Designing a nanobody against a Halobacillus DUF3221 protein

The target, a DUF3221 domain-containing protein from Halobacillus: MKRALFFFLMILIFTACHPGQGEGGLLSKKQVLTIKPDADYIEMKDGAVYTHGVDWIEEKDYTKGERVGIVEEGMANHLPVGAELYTTKEPSGVLIAEYSGDTKRYLVAMGE

The starting nanobody: EVQLVESGGGLVQAGGSLRLSCVASGITDSYGRKAWYRQPPGNERDWVATIIQGFTVYADSVKGRFTVSRDNAKNTLYLQMNSLEPEDTATYYCWDGLYKIWGQGTLVTVSS

Here is the predicted structure of the unmutated complex.
């Protein structure tokens, strides 16, 4: 009886904590911050959350695309209000942020 | 007025393939988050796949069989469905995350 209850609880806990099962396969801001409490993030108006610090995107060549936004109050935790957000011309999940003569790359937070 | 119109649904035998289209009109930003959902008869709407800037993620039940792609020049989102199973029978809906709108749906029936 106790082993069966423990096994049942383990299954529930495991399934409830599975990353990438946020809305539409994207991680929510809450899920991102649960995984990494000090994540450097942007939350876009379409509900997508992007994070900085992904090594493999820093090594790729990207062509700056169209400006798709400017950071507004509450959108980001490290980028200043007024930072400009650009897509890439290449198909990617990357945003290029520009502010104060610097740039940073952000990758959409998806499961898997 | 912003609209999404799905097409390409129909009757297909198990093991067959279909390609669904979702044409967006009145949308000026074709790079935002978009998704496919489906509603099996008598059930709730389930997430199928998401695309954001060419990055894609799939529900486990369709991974390896379904492929999402986007043609930005035509403002069209595609869902290629291969190796269809009777459990894939549903009304398929396109969704746009920026405008938070749904299409009318297109019915897919997979016979055994």
């Amino acid at each position: 009886m106790k082993r069966a209850l423990f096994f049942f609880l383990m299954i529930l806990i495991f399934t409830a904590c599975h990353p990438g099962q946020g809305e539409g396969g994207l991680l929510s801001k809450k899920q991102v911050l649960t995984i990494k409490p000090d994540a450097d993030y942007i939350e876009m108006k379409d509900g997508a959350v992007y994070t900085h610090g992904v090594d493999w995107i820093e090594e790729k060549d990207y062509t700056k695309g169209e400006r798709v936004g400017i950071v507004e109050e509450g959108m980001a935790n490290h980028l200043p209000v007024g930072a400009e957000l650009y897509t890439t011309k290449e198909p990617s999940g990357v945003l290029i942020a520009e502010y104060s003569g610097d740039t940073k790359r952000y990758l959409v937070a998806m499961g898997e | 007025e912003v609209q999404l119109v799905e097409s390409g649904g129909g009757l297909v035998q198990a093991g067959g393939s279909l390609r669904l289209s979702c044409v967006a009109s009145g949308i000026t930003d074709s790079y935002g988050r978009k998704a496919w959902y489906r509603q099996p008869p008598g059930n709730e709407r389930d997430w199928v796949a998401t695309i954001i800037q060419g990055f894609t993620v799939y529900a486990d039940s369709v991974k390896g069989r379904f492929t999402v792609s986007r043609d930005n020049a035509k403002n069209t989102l595609y869902l290629q469905m291969n190796s269809l199973e009777p459990e894939d029978t549903a009304t398929y809906y396109c969704w746009d995350g920026l405008y938070k709108i749904w299409g009318q749906g297109t019915l897919v029936t997979v016979s055994s």

The site is mostly loops, with a few strand residues. Binder R33, in CDR1, reaches target E23, L26 and D46, while binder W47 and T50 hydrogen-bond to the backbone of target G24. Binder F55, in CDR2, rests on target G93, V108 and M110, and binder L98, in CDR3, meets target K45. Numbering is sequential along each chain.

All structures and outcomes here are computed predictions, untested by experiment. Each round is compared with the baseline, the best design so far, and every swap is in the binder.

Round 1. Q53, in CDR2, lies against target T87. Would Q53->S make binding weaker or stronger? Prediction: probably neither, so the baseline stays. Serine only grazes target V68 and T87. New contacts elsewhere, including a salt bridge from binder R33 to target E23, may offset the lost packing.

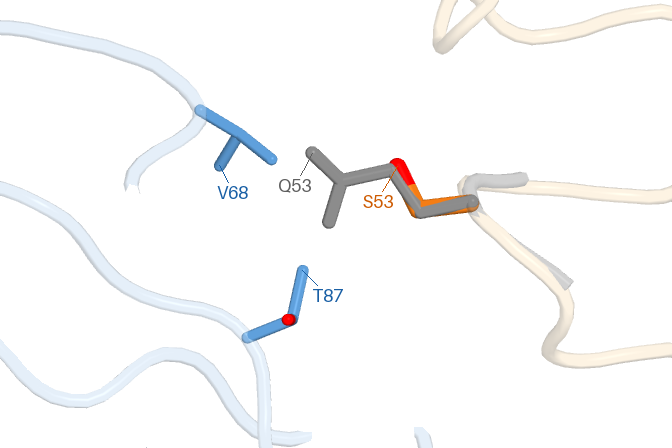
Q53->S near target V68 and T87, with the old binder laid onto the new pose, the old side chain gray, the new one orange and target residues blue. The close-ups each come from a single predicted structure, whose polar contacts are dashed; some don't hold up in repeat predictions, and the text doesn't count them.

Round 2. T50, in CDR2, hydrogen-bonds to the backbone of target G24. Should T50->L enhance affinity or reduce it? Prediction: reduce it greatly, and the swap is dropped. Leucine meets target L26 but has no hydroxyl to keep the bond, a likely cause. The pose shifts, and binder R33 loses its bond to target E23.

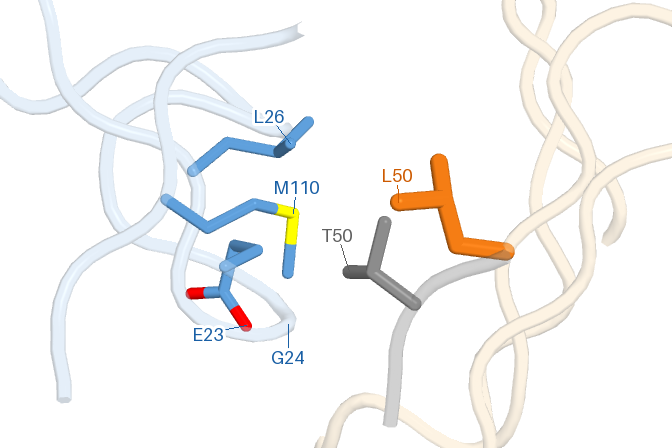
T50->L with target E23, G24, L26 and M110.

Round 3. K100, in CDR3, just brushes target K45. Does K100->H give a better binder, a worse one or an equivalent? Prediction: an equivalent, leaving the baseline unchanged. Histidine finds no lasting contact, which suggests that the lysine contributes little.

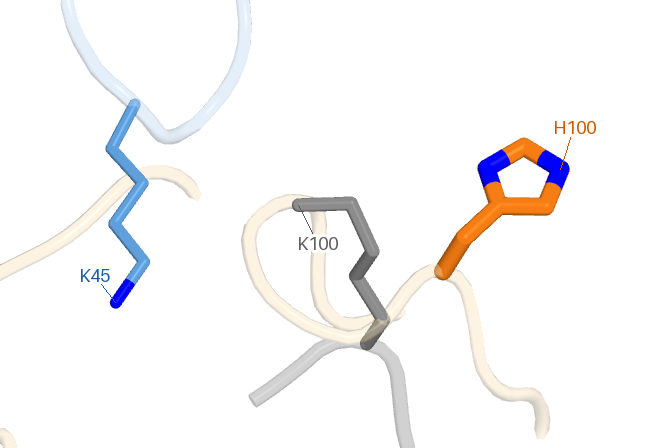
K100->H beside target K45.

Round 4. In CDR3, G97 lightly touches target K45 and D46, and L98 leans on that same lysine. Which way does binding move with G97->D and L98->Y? Prediction: steeply downward, so neither is kept. The binder cannot be placed reliably. Aspartate may repel target D46, or tyrosine may crowd the loop, but the two effects cannot be separated.

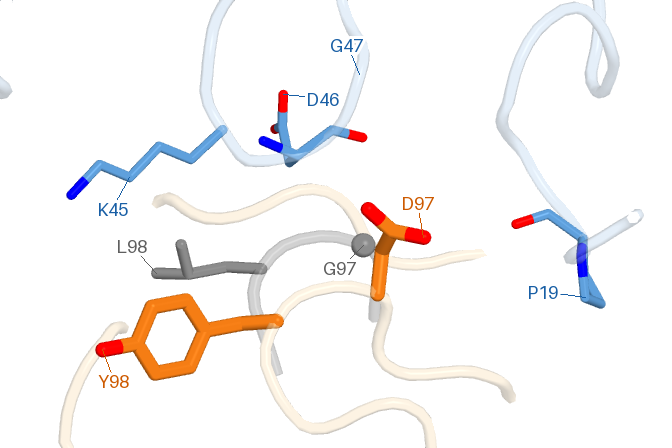
G97->D and L98->Y with target P19, K45, D46 and G47.

Round 5. F55 covers target G93, V108 and M110, while binder G97 and L98 sit by target K45. Would F55->W, G97->S and L98->V together weaken binding or strengthen it? Prediction: roughly equal binding, and the baseline stands. In a shifted pose, tryptophan adds target S92 and serine hydrogen-bonds to target D46. Valine loses touch with the target, however, and binder R33 gives up several contacts, so gains and losses may cancel.

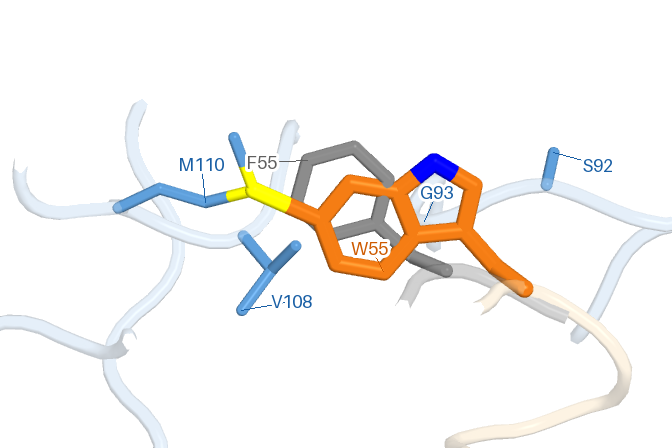
F55->W with target S92, G93, V108 and M110.

Round 6. In CDR2, I52 skims target D46, A48, Y50, S92 and V108, while binder T56 has no stable contact. Are I52->F and T56->F expected to enhance affinity or reduce it? Prediction: reduce it sharply, and both are discarded. No dependable pose emerges. A ring at the closely surrounded position 52 may be too bulky, though the other swap could share the blame.

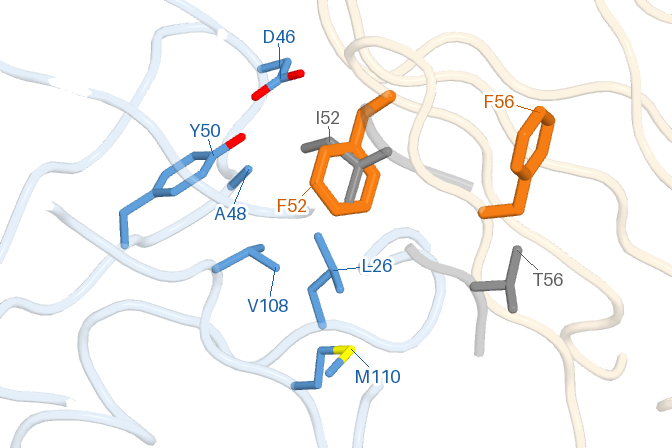
I52->F and T56->F with target L26, D46, A48, Y50, V108 and M110.

Round 7. Take I52 alone, with its light contacts around target A48 and V108. Is the I52->Q variant better, worse or equivalent? Prediction: a worse binder, so isoleucine stays. Glutamine hydrogen-bonds to target D46, but binder F55 comes away from target M110. One new bond may not repay the cost of stripping water from an amide in partly nonpolar surroundings.

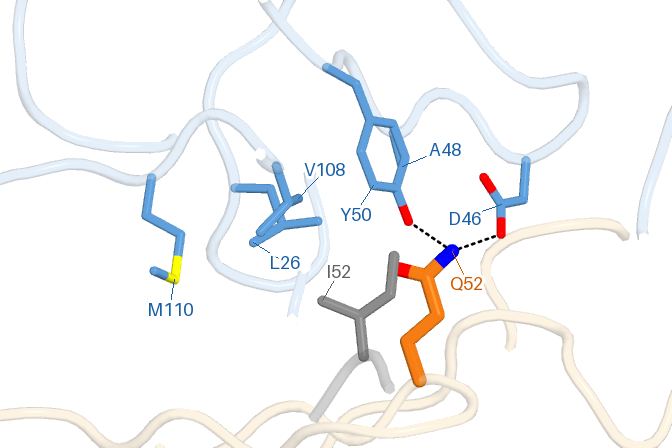
I52->Q with target L26, D46, A48, Y50, V108 and M110.

Round 8. G32 in CDR1, I52 and G97 all graze target D46. In which direction do G32->R, I52->T and G97->V take binding? Prediction: far downward, and none is carried forward. The pose is too uncertain for contacts to explain why. Replacing two glycines may crowd the interface or strain the loops, and threonine makes position 52 more polar.

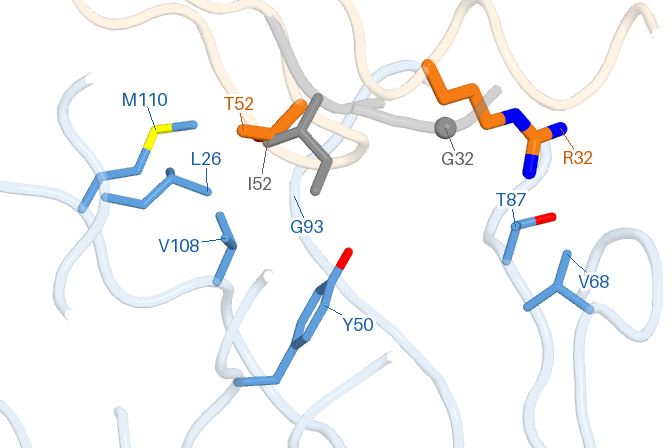
I52->T and G32->R, laid onto the earlier design's pose, with target L26, Y50, V68, T87, G93, V108 and M110.

Round 9. T50 bonds to target G24, binder G54 in CDR2 brushes target P91, and binder K100 brushes target K45. Would T50->H, G54->T and K100->Q give weaker or stronger binding? Prediction: weaker, most likely, so the baseline holds. The pose shifts, with histidine against target G24 and L26, threonine still skimming target P91 and glutamine skimming target H18. The missing hydrogen bond at binder position 50 is a plausible cause, as in round 2.

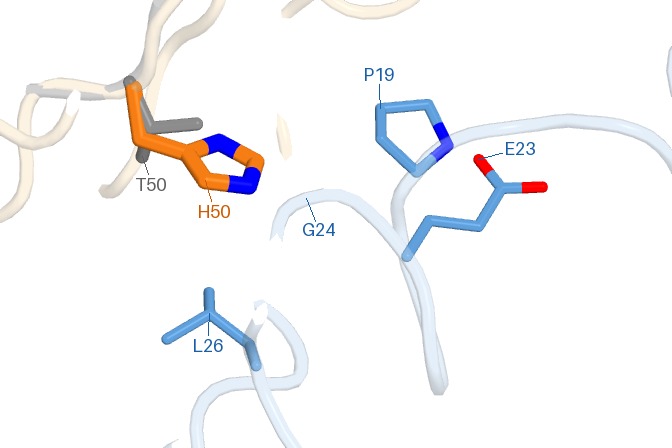
T50->H with target P19, E23, G24 and L26, the old binder laid onto the new pose.

Round 10. Isoleucine branches like threonine, the residue that bonds to target G24. Is T50->I likely to enhance affinity or reduce it? Prediction: reduce it greatly, and threonine remains. Isoleucine rests on target E23 and G24 in a shifted pose, without the hydrogen bond. Branching alone apparently cannot replace a small side chain with a hydroxyl.

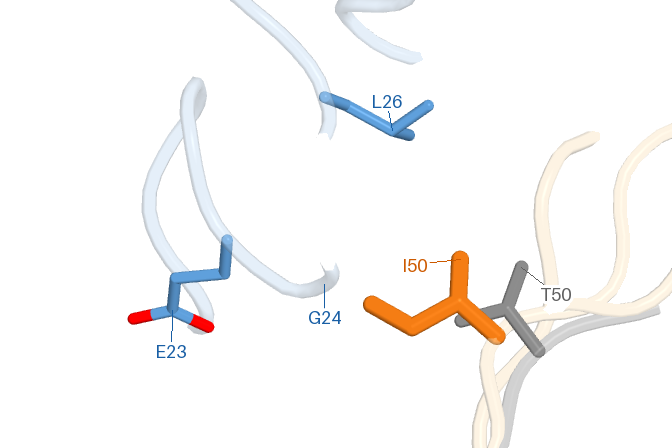
T50->I with target E23, G24 and L26, the old binder laid onto the new pose.

Round 11. Return to F55, which lies over target G93, V108 and M110. Is F55->W alone better, worse or equivalent? Prediction: equivalent, so phenylalanine stays. Tryptophan keeps those contacts and adds target S92. The patch seems to accept a larger ring without rewarding it.

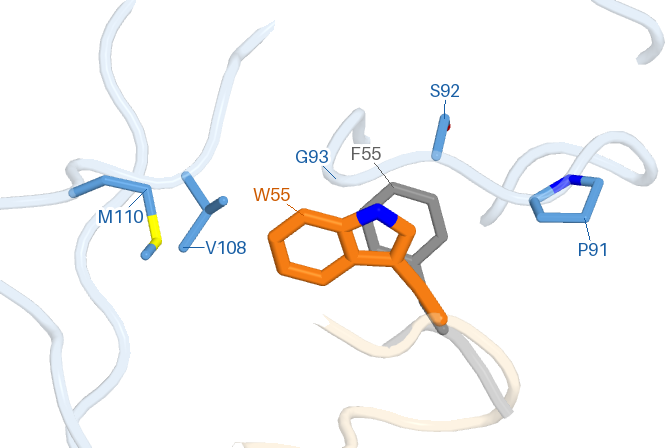
F55->W with target P91, S92, G93, V108 and M110, the old binder laid onto the new pose.

Round 12. T50 bonds to target G24, and binder Q53 rests against target T87. Where does binding go with T50->A and Q53->G? Prediction: a long way down, and both are dropped. No trustworthy pose is found. Alanine lacks the hydroxyl, like every other replacement at position 50, but glycine could also loosen CDR2.

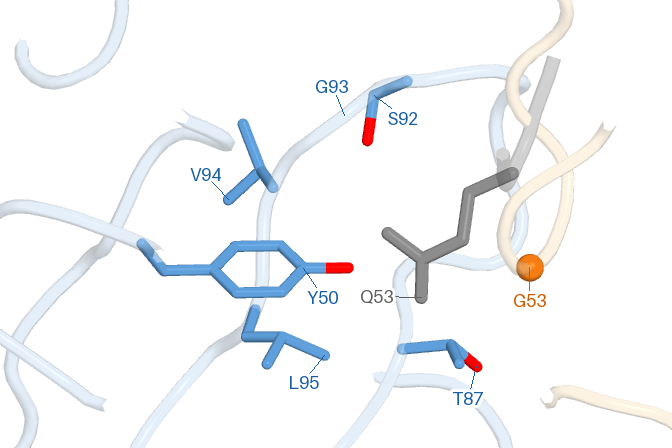
Q53->G with target Y50, T87, S92, G93, V94 and L95.

Round 13. R33 lies against target L26 and D46 and hydrogen-bonds to target E23 and D46. Binder Y99, in CDR3, has no lasting contact. Would R33->K with Y99->H bind more weakly or more strongly? Prediction: more strongly, most likely, and this becomes the baseline. Lysine keeps the contacts with target L26 and D46 but loses E23, and histidine stays off the target. Binder Y31, Y37 and W95 gain packing against target V68, P19 and H18, respectively. The slimmer cation may let the binder settle better, though neither swap is tested alone.

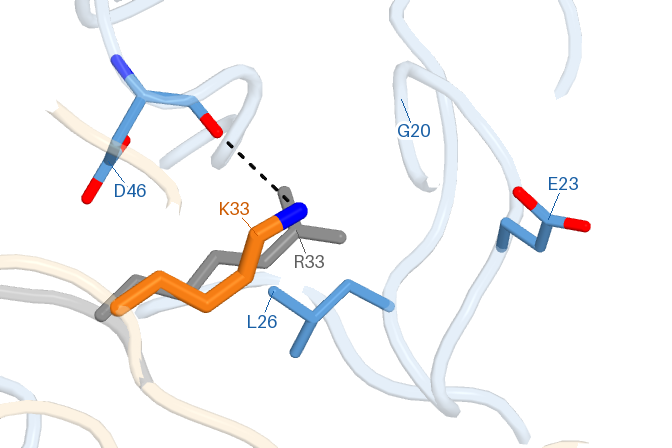
R33->K with target G20, E23, L26 and D46, the old binder laid onto the new pose.

Round 14. F55 still covers target G93, V108 and M110, and binder L98 now meets both target K45 and D46. Should F55->H with L98->H enhance affinity or reduce it? Prediction: reduce it, so neither is kept. Binder H55 retains only target M110, and binder H98 merely grazes its neighbours. Histidine is probably too polar to replace the nonpolar packing at one or both positions.

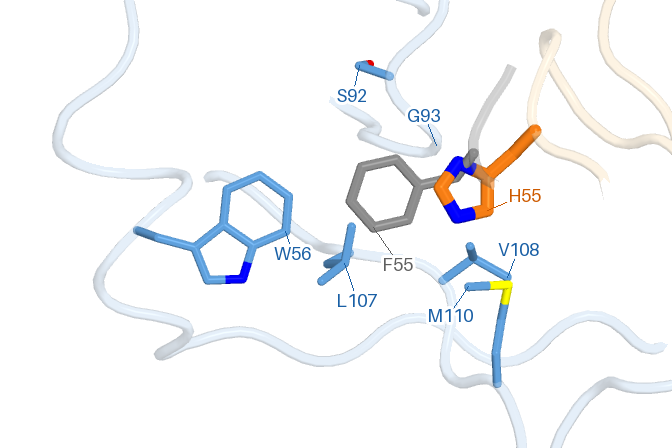
F55->H with target W56, S92, G93, L107, V108 and M110.

Round 15. S30, in CDR1, brushes target E66. Binder Q53 now hydrogen-bonds to target Y50 and, backbone to backbone, to target S92, while binder G54 skims target P91 and S92. Do S30->K, Q53->I and G54->N make a better, worse or equivalent binder? Prediction: a better binder, and all three enter the baseline. In a shifted pose, isoleucine sits against target V68 and T87. Asparagine rests on target P91 and bonds to the backbone of target T88 and K89, while lysine has no stable partner. Nonpolar packing beside new backbone bonds may explain the gain, but no single swap can take the credit.

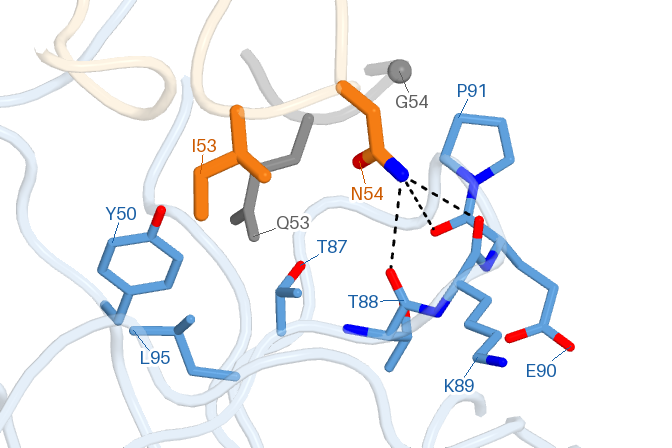
Q53->I and G54->N with target Y50, T87, T88, K89, E90, P91 and L95.

Round 16. I52 now presses against target L26. Which way, if any, does I52->V move binding? Prediction: upward, making this the baseline. Valine only lightly touches target L26, A48 and Y50, so its own contacts do not explain the gain. Perhaps a smaller residue that is still nonpolar lets its neighbours fit better.

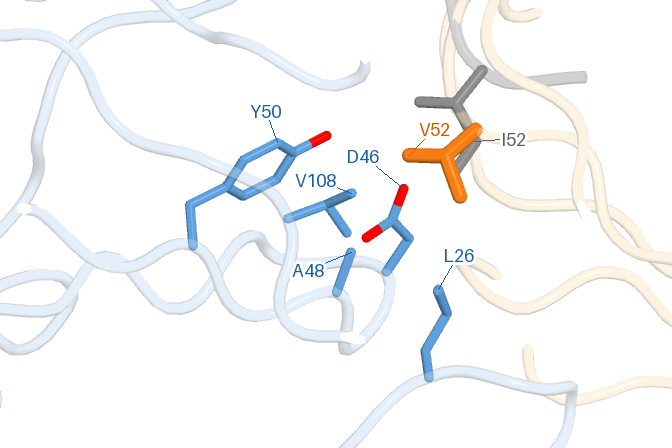
I52->V with target L26, D46, A48, Y50 and V108.

The best design overall carries S30->K, R33->K, I52->V, Q53->I, G54->N and Y99->H, and is predicted to bind far better than the start, with a confidently modelled interface.

Its sequence: EVQLVESGGGLVQAGGSLRLSCVASGITDKYGKKAWYRQPPGNERDWVATIVINFTVYADSVKGRFTVSRDNAKNTLYLQMNSLEPEDTATYYCWDGLHKIWGQGTLVTVSS

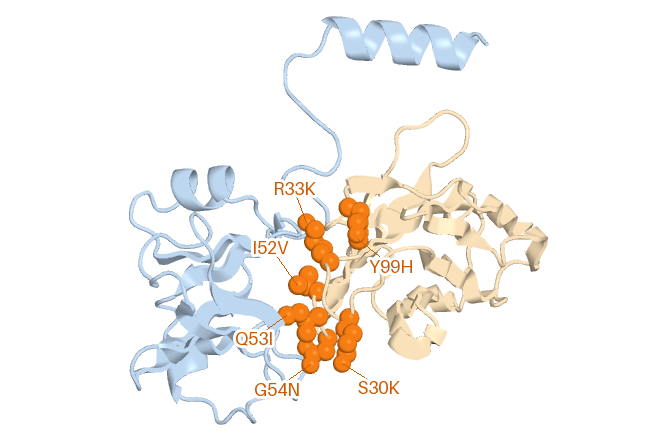
The whole final complex, with the target pale blue, the binder pale orange and side chains that differ from the start as orange spheres.

What, then, does this target want? The predictions favor hydrogen bonds to the backbone of its loops. Binder T50 bonds to target G24, as do framework Y37 and W47, and every variant lacking that threonine fares worse. Binder N54 supplies an amide for the backbone of target T88, K89 and E90.

Around those bonds, the predictions favor nonpolar side chains of suitable size: a small valine at 52, isoleucine at 53 against target V68 and T87, phenylalanine or tryptophan at 55 over target V108 and M110, and leucine at 98 beside target K45 and D46. In the final CDR1, K33 holds target D46, binder Y31 meets target E66 and V68, and binder K30 forms a salt bridge with that glutamate.

The predictions argue against leucine or isoleucine at binder position 50 and glutamine at 52. Less certainly, because these swaps come in groups, they also disfavor a ring or threonine at 52, histidines at 55 and 98, arginine at 32, and aspartate or valine at 97.